User: The target is a response regulatory domain-containing protein from Leptospira, possibly just one domain of it: MNFWLIDDDTIYIMIAKRFLAKDGRTKKLRDFQDGEVALKQLQTLSTNSEELPDAILLDINMPFMDGWQFLDEFKKIQGGLAKKITIFMVSSSVDERDIVKANSFPEVKGYLSKPLTQDHIQRLYNDLT

The starting antibody Fv is: VH: QVQLQESGPGLVKPSETLSLTCTVSGFPHPNNVIHWVRQAPGKGLEWLGVIKNPENHRYNTPFTSRLTISVDTSKNQFSLKLSSVTAADTAVYYCAREDKKALDHWGQGTLVTVSS VL: EIVLTQSPDFQSVTPKEKVTITCRASQSVLDYLHWYQQKPDQSPKLLIKHASTLQSGIPSRFSGSGSGTDFTLTINSLEAEDAATYYCQQSHSKLWTFGQGTKLEIK

Folding the sequences together gives this model.
């Protein structure tokens, strides 16, 4: 499994990468602090299934392009990508409105509160396999 | 308590550079996203640009050749420079903090008059 | 550039009445539409964020609605202190924009 983390919180990224790297099923990890940069990389790699992620951990609250704006752009390009990519939304707070909004996107498989836990890693892999 | 304070000269001569500082207190500094907005006398609000850190900024299209927005992280200070000013640049200049894509805290504003 | 057009430009209203101000975007801004109040010689103050979310400390007589291109700010039971200019603002695009403003006066 290849994972991308799109989050401007460098502490969260470091912790999440450590938890994901411990699982032997994790093949490649990439992180992005800017949703626009990540979106451009998806387009650049559009035909390269080996380098494309299988799943993205997407932070909701980011400056410039936030998680919702990223999702809106992502749904426009996903049909041209070499494989299906599953989205997990990530937030530091539990807001019922955000959970409902996340569930309205068919690309979104789940919603994870920060901080990342081992139970979250197990959920990620259960939902992906 | 979050506070933003603009400062700088109130009078600038035509063709010179307008230079303003925004001092931010009550925030963790690394997470500040600061916008600059101006308002000409009797007119509406005009967005100038935004900065997250020295490498991440955006300017409104009419200002791309004249505007520089910067940050000094050691002093928790955000700066605006607007070159080649004219009377059309006379305005109250605000700095404001972004939270979740909205401007939730604003400075008092500082009037800059461009006049001979 | 996304243009925000407010209506009306000016309104004079009686205290305790309901006031409605509209904002139309030239293209969709989803729910990235915010409302600010500016009293004379004061800084703007955030009232409503993301179309309908009331900012902390703002009286419940203020409410917002809409999505996409058409948005409304509502003031139920207007008070004298609500005399101000109201601006909508979008943060959906890379370049942020404000509406032209609606000046509200109390009779």
């Amino acid at each position: 499994m290849n994972f991308w983390l799109i989050d401007d919180d460098t502490i969260y990224i470091m912790i999440a990468k450590r938890f994901l790297a411990k699982d032997g099923r994790t093949k490649k990890l990439r992180d992005f602090q800017d949703g626009e940069v990540a979106l451009k990389q998806l387009q650049t790699l559009s035909t390269n299934s080996e380098e494309l992620p299988d799943a993205i951990l997407l932070d909701i609250n980011m400056p410039f392009m936030d998680g919702w704006q990223f999702l809106d752009e992502f749904k426009k390009i996903q049909g041209g990508l070499a494989k299906k990519i599953t989205i997990f939304m990530v937030s530091s707070s539990v807001d019922e409105r955000d959970i409902v909004k996340a569930n309205s996107f068919p690309e979104v498989k789940g919603y994870l509160s920060k901080p990342l836990t081992q139970d979250h890693i197990q959920r990620l892999y259960n939902d992906l396999t | 308590q979050v506070q933003l304070q603009e400062s700088g000269p109130g009078l600038v001569k035509p063709s010179e550079t307008l230079s303003l500082t925004c001092t931010v207190s009550g925030f963790p500094h690394p997470n500040n996203v600061i916008h600059w907005v101006r308002q000409a006398p009797g007119k509406g609000l005009e967005w100038l640009g935004v900065i997250k850190n020295p490498e991440n900024h955006r300017y409104n299209t009419p200002f791309t050749s004249r505007l520089t927005i910067s940050v000094d992280t050691s002093k928790n200070q955000f700066s605006l420079k607007l070159s080649s000013v004219t009377a059309a640049d006379t305005a109250v200049y605000y700095c404001a903090r972004e939270d979740k894509k909205a401007l939730d805290h604003w400075g008092q504003g500082t009037l800059v008059t461009v006049s001979s | 550039e996304i243009v925000l057009t407010q209506s009306p430009d000016f309104q004079s209203v009686t205290p305790k009445e309901k006031v409605t101000i509209t904002c139309r975007a030239s293209q969709s801004v989803l729910d990235y539409l915010h409302w600010y109040q500016q009293k004379p010689d004061q800084s703007p103050k955030l009232l409503i964020k993301h179309a309908s979310t009331l900012q902390s400390g703002i009286p419940s007589r203020f409410s917002g609605s809409g999505s996409g291109t058409d948005f409304t700010l509502t003031i139920n039971s207007l008070e004298a202190e609500d005399a101000a200019t109201y601006y909508c603002q979008q943060s959906h695009s890379k370049l942020w924009t404000f509406g032209q403003g609606t000046k509200l006066e109390i009779k």

Where do they meet?

Reply: The site centres on the target loop from N61 to D66, where P63 and F64 offer a hydrophobic surface. Around it lie the target's acidic D8 and E36, polar Q69 and basic R97. Antibody residues carry HC or LC for heavy or light chain, and numbering is sequential along each chain. All structures and outcomes here are computed predictions, judged at the interface, rather than measurements.

User: What do HC V33I, HC K101Y and LC Y32F do together?

Reply: Predicted binding is far weaker. In the parent sequence, HC V33 rests against target P63, HC K101 hydrogen-bonds to the backbone of target F64, and LC Y32 hydrogen-bonds to target D66. The variant has no reliable pose. Losing the lysine's amine and the LC tyrosine's hydroxyl may matter, but this step cannot separate the changes.

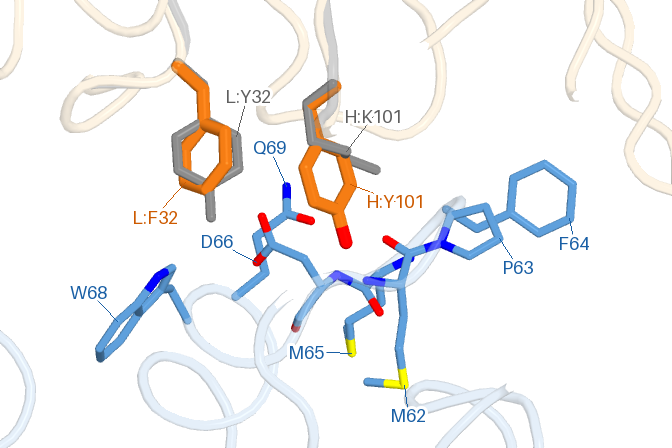
HC K101Y and LC Y32F are overlaid on the parent pose near target F64, D66 and Q69, with old side chains gray, new ones orange and target residues blue. The close-ups each come from a single predicted structure, whose polar contacts are dashed; the discussion ignores those that don't recur across predictions.

User: How about HC K100S, LC L30H and LC Y32N?

Reply: These are expected to hurt badly. HC K100 in CDR-H3 normally lies against target N61, while in CDR-L1, LC L30 grazes target D72 and LC Y32 covers target D66 and Q69. Shorter side chains at HC 100 and LC 32 could forfeit that packing, though the new contacts are uncertain.

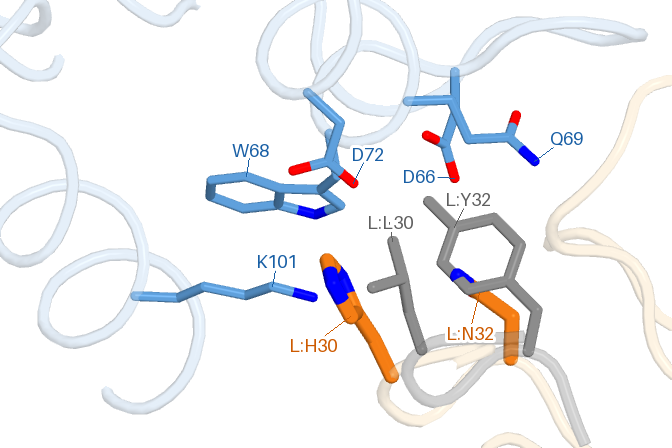
LC Y32N and LC L30H appear with target D66, W68, Q69, D72 and K101.

User: And LC Y32R alone?

Reply: Predicted affinity is lower. Arginine could in principle pair with target D66, but no dependable binding arrangement emerges. An opposite charge seems a poor substitute for the tyrosine's flat ring and hydrogen bond.

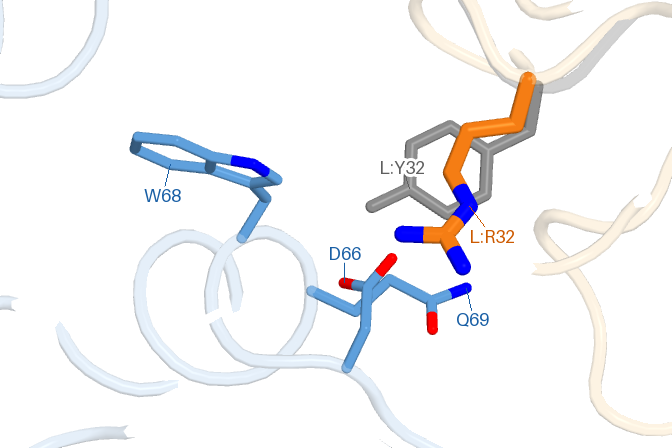
LC Y32R is laid onto the parent pose beside target D66, W68 and Q69.

User: What happens with HC N32Q, HC K52Y and LC K94G?

Reply: The variant is predicted to bind much more weakly. HC N32 has no stable partner, but HC K52 forms a salt bridge with target D8, as LC K94 does with target E36. Removing those positive charges is a plausible cause, although the variant cannot be placed with confidence.

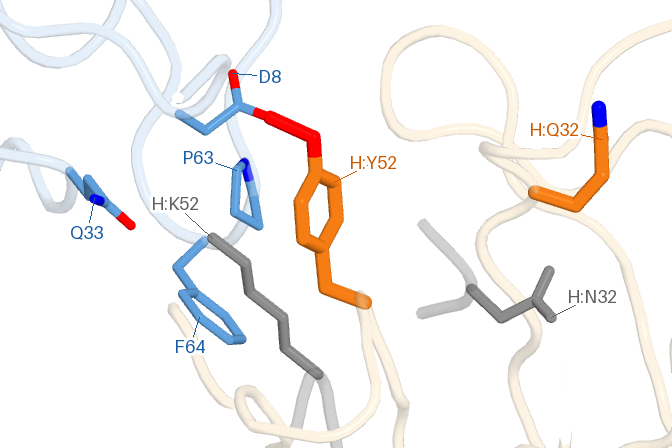
HC K52Y and HC N32Q are shown with target D8, Q33, P63 and F64.

User: What about HC K101V by itself?

Reply: It is far inferior by the score. The lysine reaches from CDR-H3 to the backbone of target F64 and lies along target D66. Valine is short and branched, and its side chain cannot donate a hydrogen bond, which may explain why no clear pose forms.

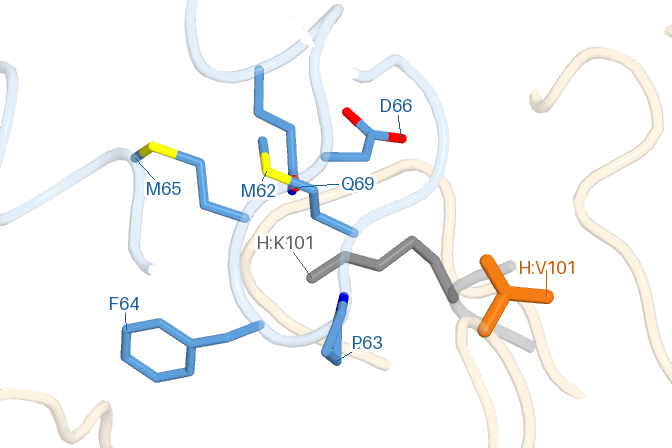
HC K101V is drawn beside target M62 through D66 and Q69.

User: How do HC K52E, LC S52Y and LC T53S fare?

Reply: Predicted binding is much weaker. In the parent sequence, HC K52 pairs with target D8, while LC S52 brushes target R97 and LC T53 hydrogen-bonds to it. Glutamate could repel target D8, but the pose is unresolved and the LC changes may contribute.

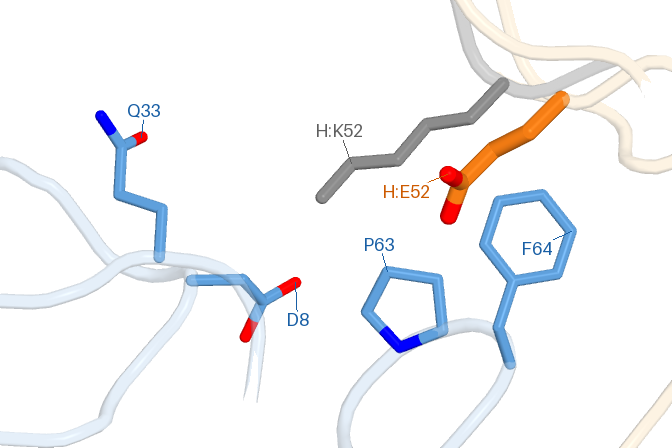
HC K52E appears with target D8, Q33, P63 and F64.

User: What of HC N56R, HC K101M and LC H92N?

Reply: This step is expected to help, and it becomes the parent sequence. In CDR-H2, HC R56 keeps the asparagine's packing against target F64 and adds salt bridges to target D34 and E36. HC M101 loses the lysine's hydrogen bond and only skims the target, while LC N92 retains a backbone hydrogen bond to target Q69. LC K94 also loses its salt bridge with target E36. The arginine's charge pairing probably outweighs these losses, though this step does not isolate it.

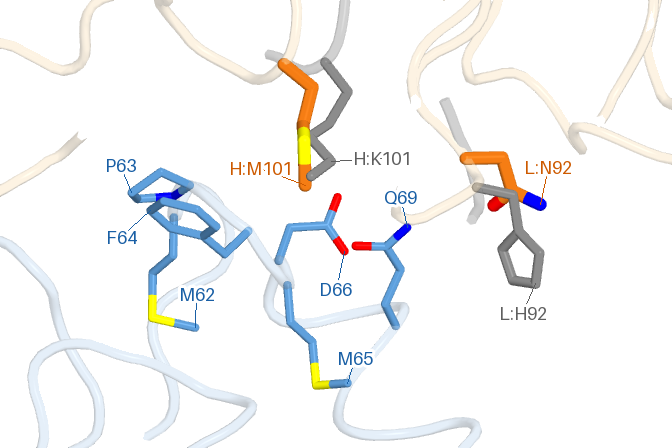
HC K101M and LC H92N are shown with target M62 through D66 and Q69.

User: From there, what do LC T53D and LC N92H do?

Reply: Predicted affinity is higher, and both changes carry forward. LC T53 in CDR-L2 has no lasting contact in this parent sequence, whereas aspartate forms a salt bridge with R97 on a target helix. The restored LC H92 bonds to target Q69 through its backbone, just as asparagine does, so the new charge pair is the likelier explanation.

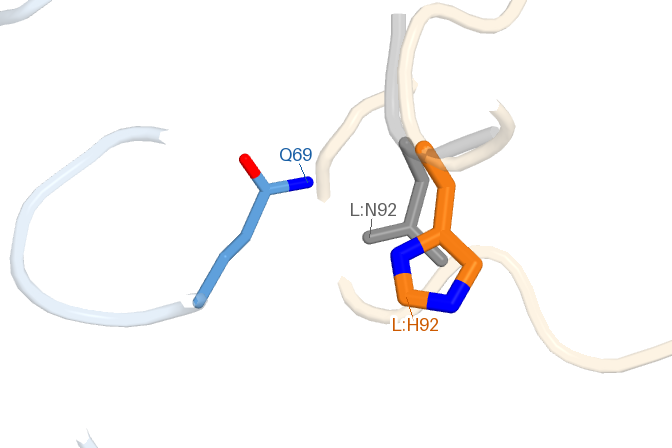
LC N92H is drawn next to target Q69.

User: And HC R56M, HC R58Y and HC M101Y?

Reply: That combination is predicted to bind far more weakly. Both arginines lie against target F64 and pair with target E36, with HC R56 also reaching target D34. Neutral replacements cannot keep those salt bridges, and tyrosine may crowd the loop that HC M101 only skims. Without a trustworthy pose, these remain inferences.

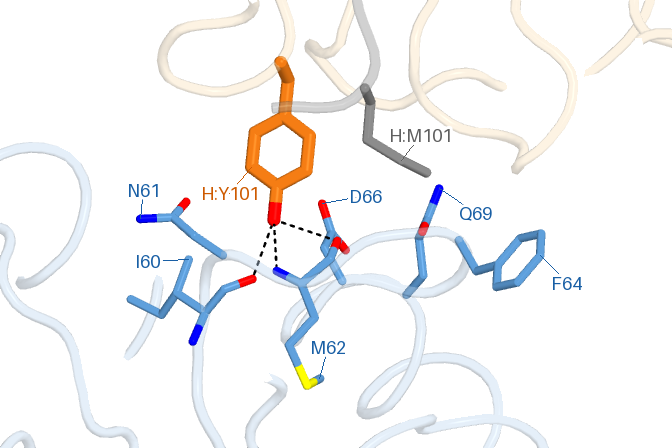
HC M101Y appears among target I60, N61, M62, F64, D66 and Q69.

User: What does LC K94R do?

Reply: It is expected to hurt greatly. LC K94 in CDR-L3 makes only glancing contact with target E36 here, and the arginine variant has no settled pose. The charge is conserved, and the contacts do not explain so large an effect.

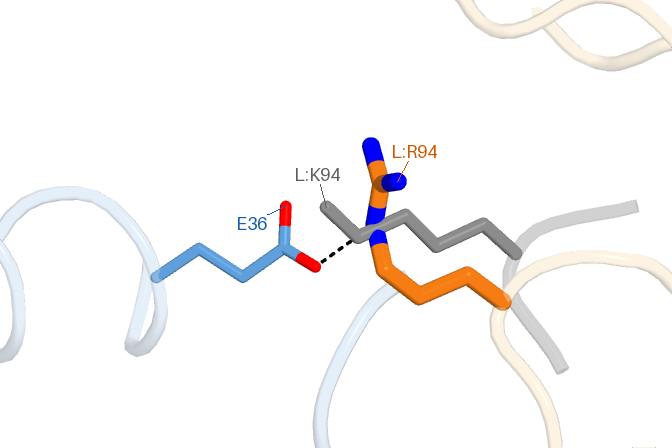
LC K94R is shown beside target E36.

User: How about HC R56K, HC E98N and LC S91N?

Reply: The result is far inferior by the score. Yet HC K56 keeps the salt bridges to target D34 and E36, and HC N98 grazes target P63 as the glutamate does. LC N91 turns a faint contact with target Q69 into a backbone hydrogen bond. HC M101 also settles against target P63, and LC K94 pairs with target E36 again. These contacts do not account for the loss, so a busier interface need not be a better one.

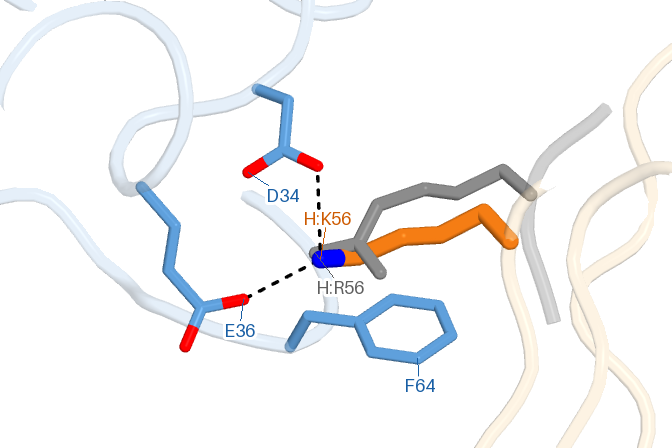
HC R56K is drawn with target D34, E36 and F64.

User: What happens with HC P28S?

Reply: Predicted binding is about the same, and the parent sequence stays. Neither proline nor serine at this CDR-H1 position engages the target consistently, which fits the lack of effect.

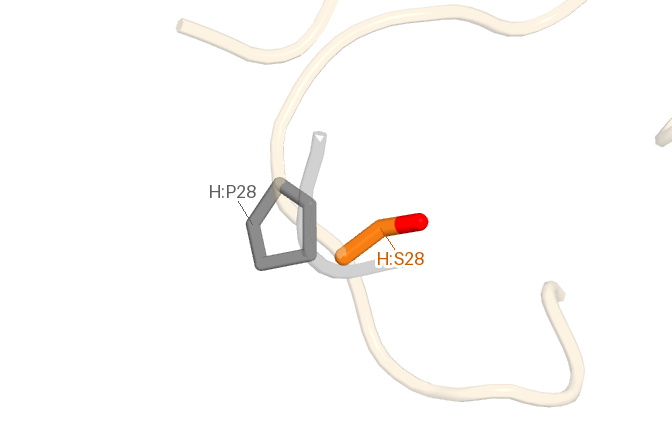
HC P28S is shown with no target residue close enough to draw.

User: What about HC V50Y, HC E98W and HC K100Q?

Reply: Predicted affinity is much lower. HC V50 sits against target F64, HC E98 lightly touches target P63, and HC K100 meets target N61. Large aromatic rings may not fit against this central loop, but the variant's placement is too uncertain to confirm that.

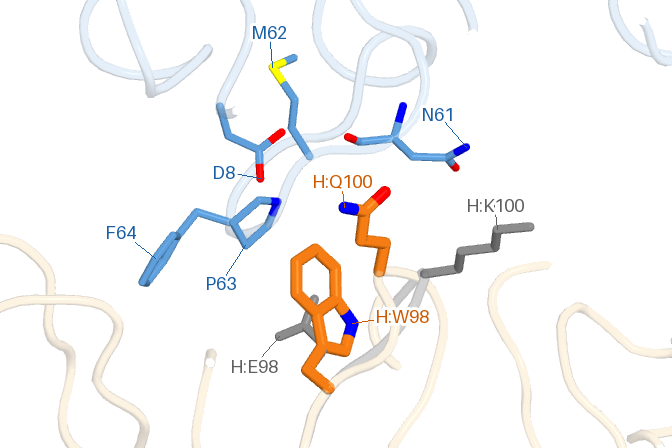
HC E98W and HC K100Q are overlaid on the parent pose near target D8 and N61 through F64.

User: And HC M101K?

Reply: It is predicted to bind more tightly and becomes the parent sequence. Methionine's loose contacts give way to the restored hydrogen bond with the backbone of target F64. Elsewhere, LC K94 regains its salt bridge with target E36, while HC K52 stops packing against target F64. Both side chains are long and flexible, so lysine's advantage probably lies in an amine that can donate to a backbone carbonyl.

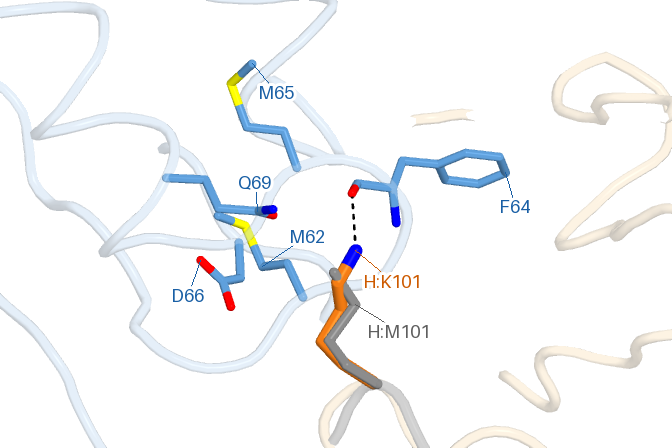
HC M101K appears with target M62, F64, M65, D66 and Q69.

User: How does LC Y32Q fare?

Reply: Predicted binding is far weaker. Glutamine scarcely reaches target D66, losing the tyrosine's hydrogen bond there and its packing against target D66 and Q69. HC E98 also loses its packing on target P63. New contacts from HC K52 to target F64 and HC K101 to target D66 apparently cannot compensate. As with arginine at this position, polarity alone seems insufficient.

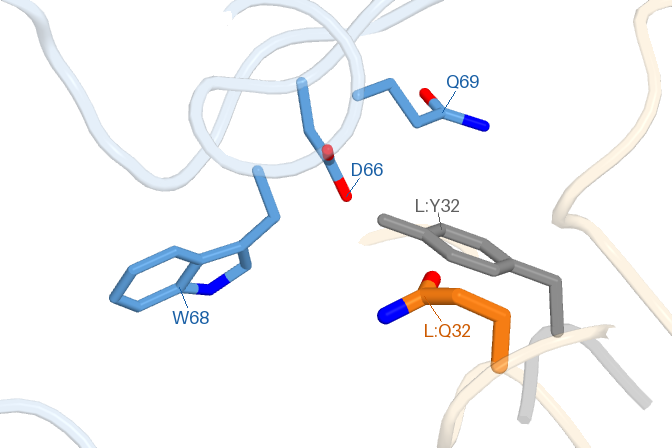
LC Y32Q is drawn beside target D66, W68 and Q69.

User: What does HC R56S do?

Reply: It is expected to hurt severely. Serine still meets target F64 but loses the salt bridges to target D34 and E36. HC K52 gains a hydrogen bond to the backbone of target Q33 and packing against target P63 and F64, without making up the difference. This single change supports the value of charge pairing at HC 56.

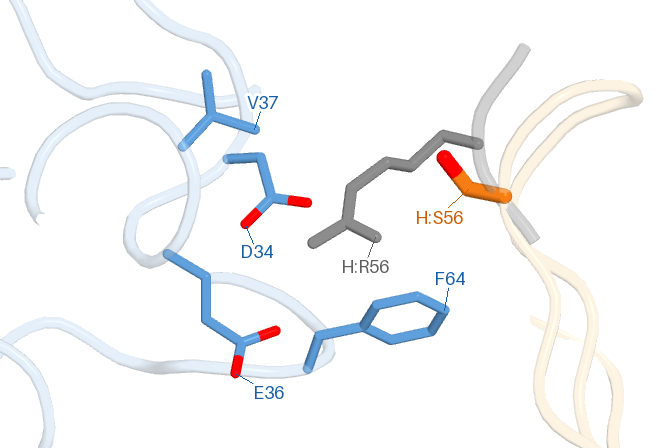
HC R56S is shown with target D34, E36, V37 and F64.

User: Which design ranks best overall?

Reply: It is the parent sequence after HC M101K: VH: QVQLQESGPGLVKPSETLSLTCTVSGFPHPNNVIHWVRQAPGKGLEWLGVIKNPERHRYNTPFTSRLTISVDTSKNQFSLKLSSVTAADTAVYYCAREDKKALDHWGQGTLVTVSS VL: EIVLTQSPDFQSVTPKEKVTITCRASQSVLDYLHWYQQKPDQSPKLLIKHASDLQSGIPSRFSGSGSGTDFTLTINSLEAEDAATYYCQQSHSKLWTFGQGTKLEIK

Its predicted binding is far stronger than the start's, and its interface is confidently modelled. It differs only by HC N56R and LC T53D, since HC K101 and LC H92 are both restored.

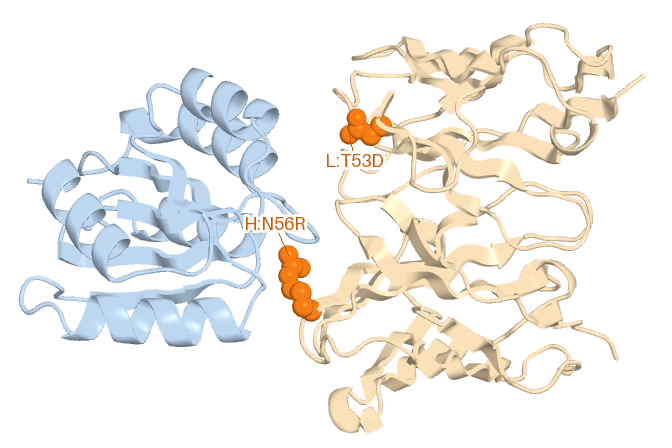
The whole complex shows the target in pale blue and the antibody in pale orange, with HC N56R and LC T53D as orange spheres.

User: What does this target want from a binder?

Reply: The predictions favor close packing on the central loop, surrounded by complementary charges. HC V33 and HC E98 meet target P63, HC V50 meets target F64, and HC K100 meets target N61. The target's acidic D34 and E36 patch suits the long, positive HC R56, HC R58 and LC K94, while target R97 suits aspartate at LC 53. Single changes most clearly support arginine at HC 56, lysine at HC 101 for the target F64 backbone, and tyrosine at LC 32 for target D66 and Q69.

The predictions disfavor nonpolar replacements at HC 101, flexible polar ones at LC 32, serine at HC 56 and even arginine at LC 94. Extra aromatic bulk against the central loop and charge reversal at HC 52 also look unfavorable, though that evidence comes only from combined changes.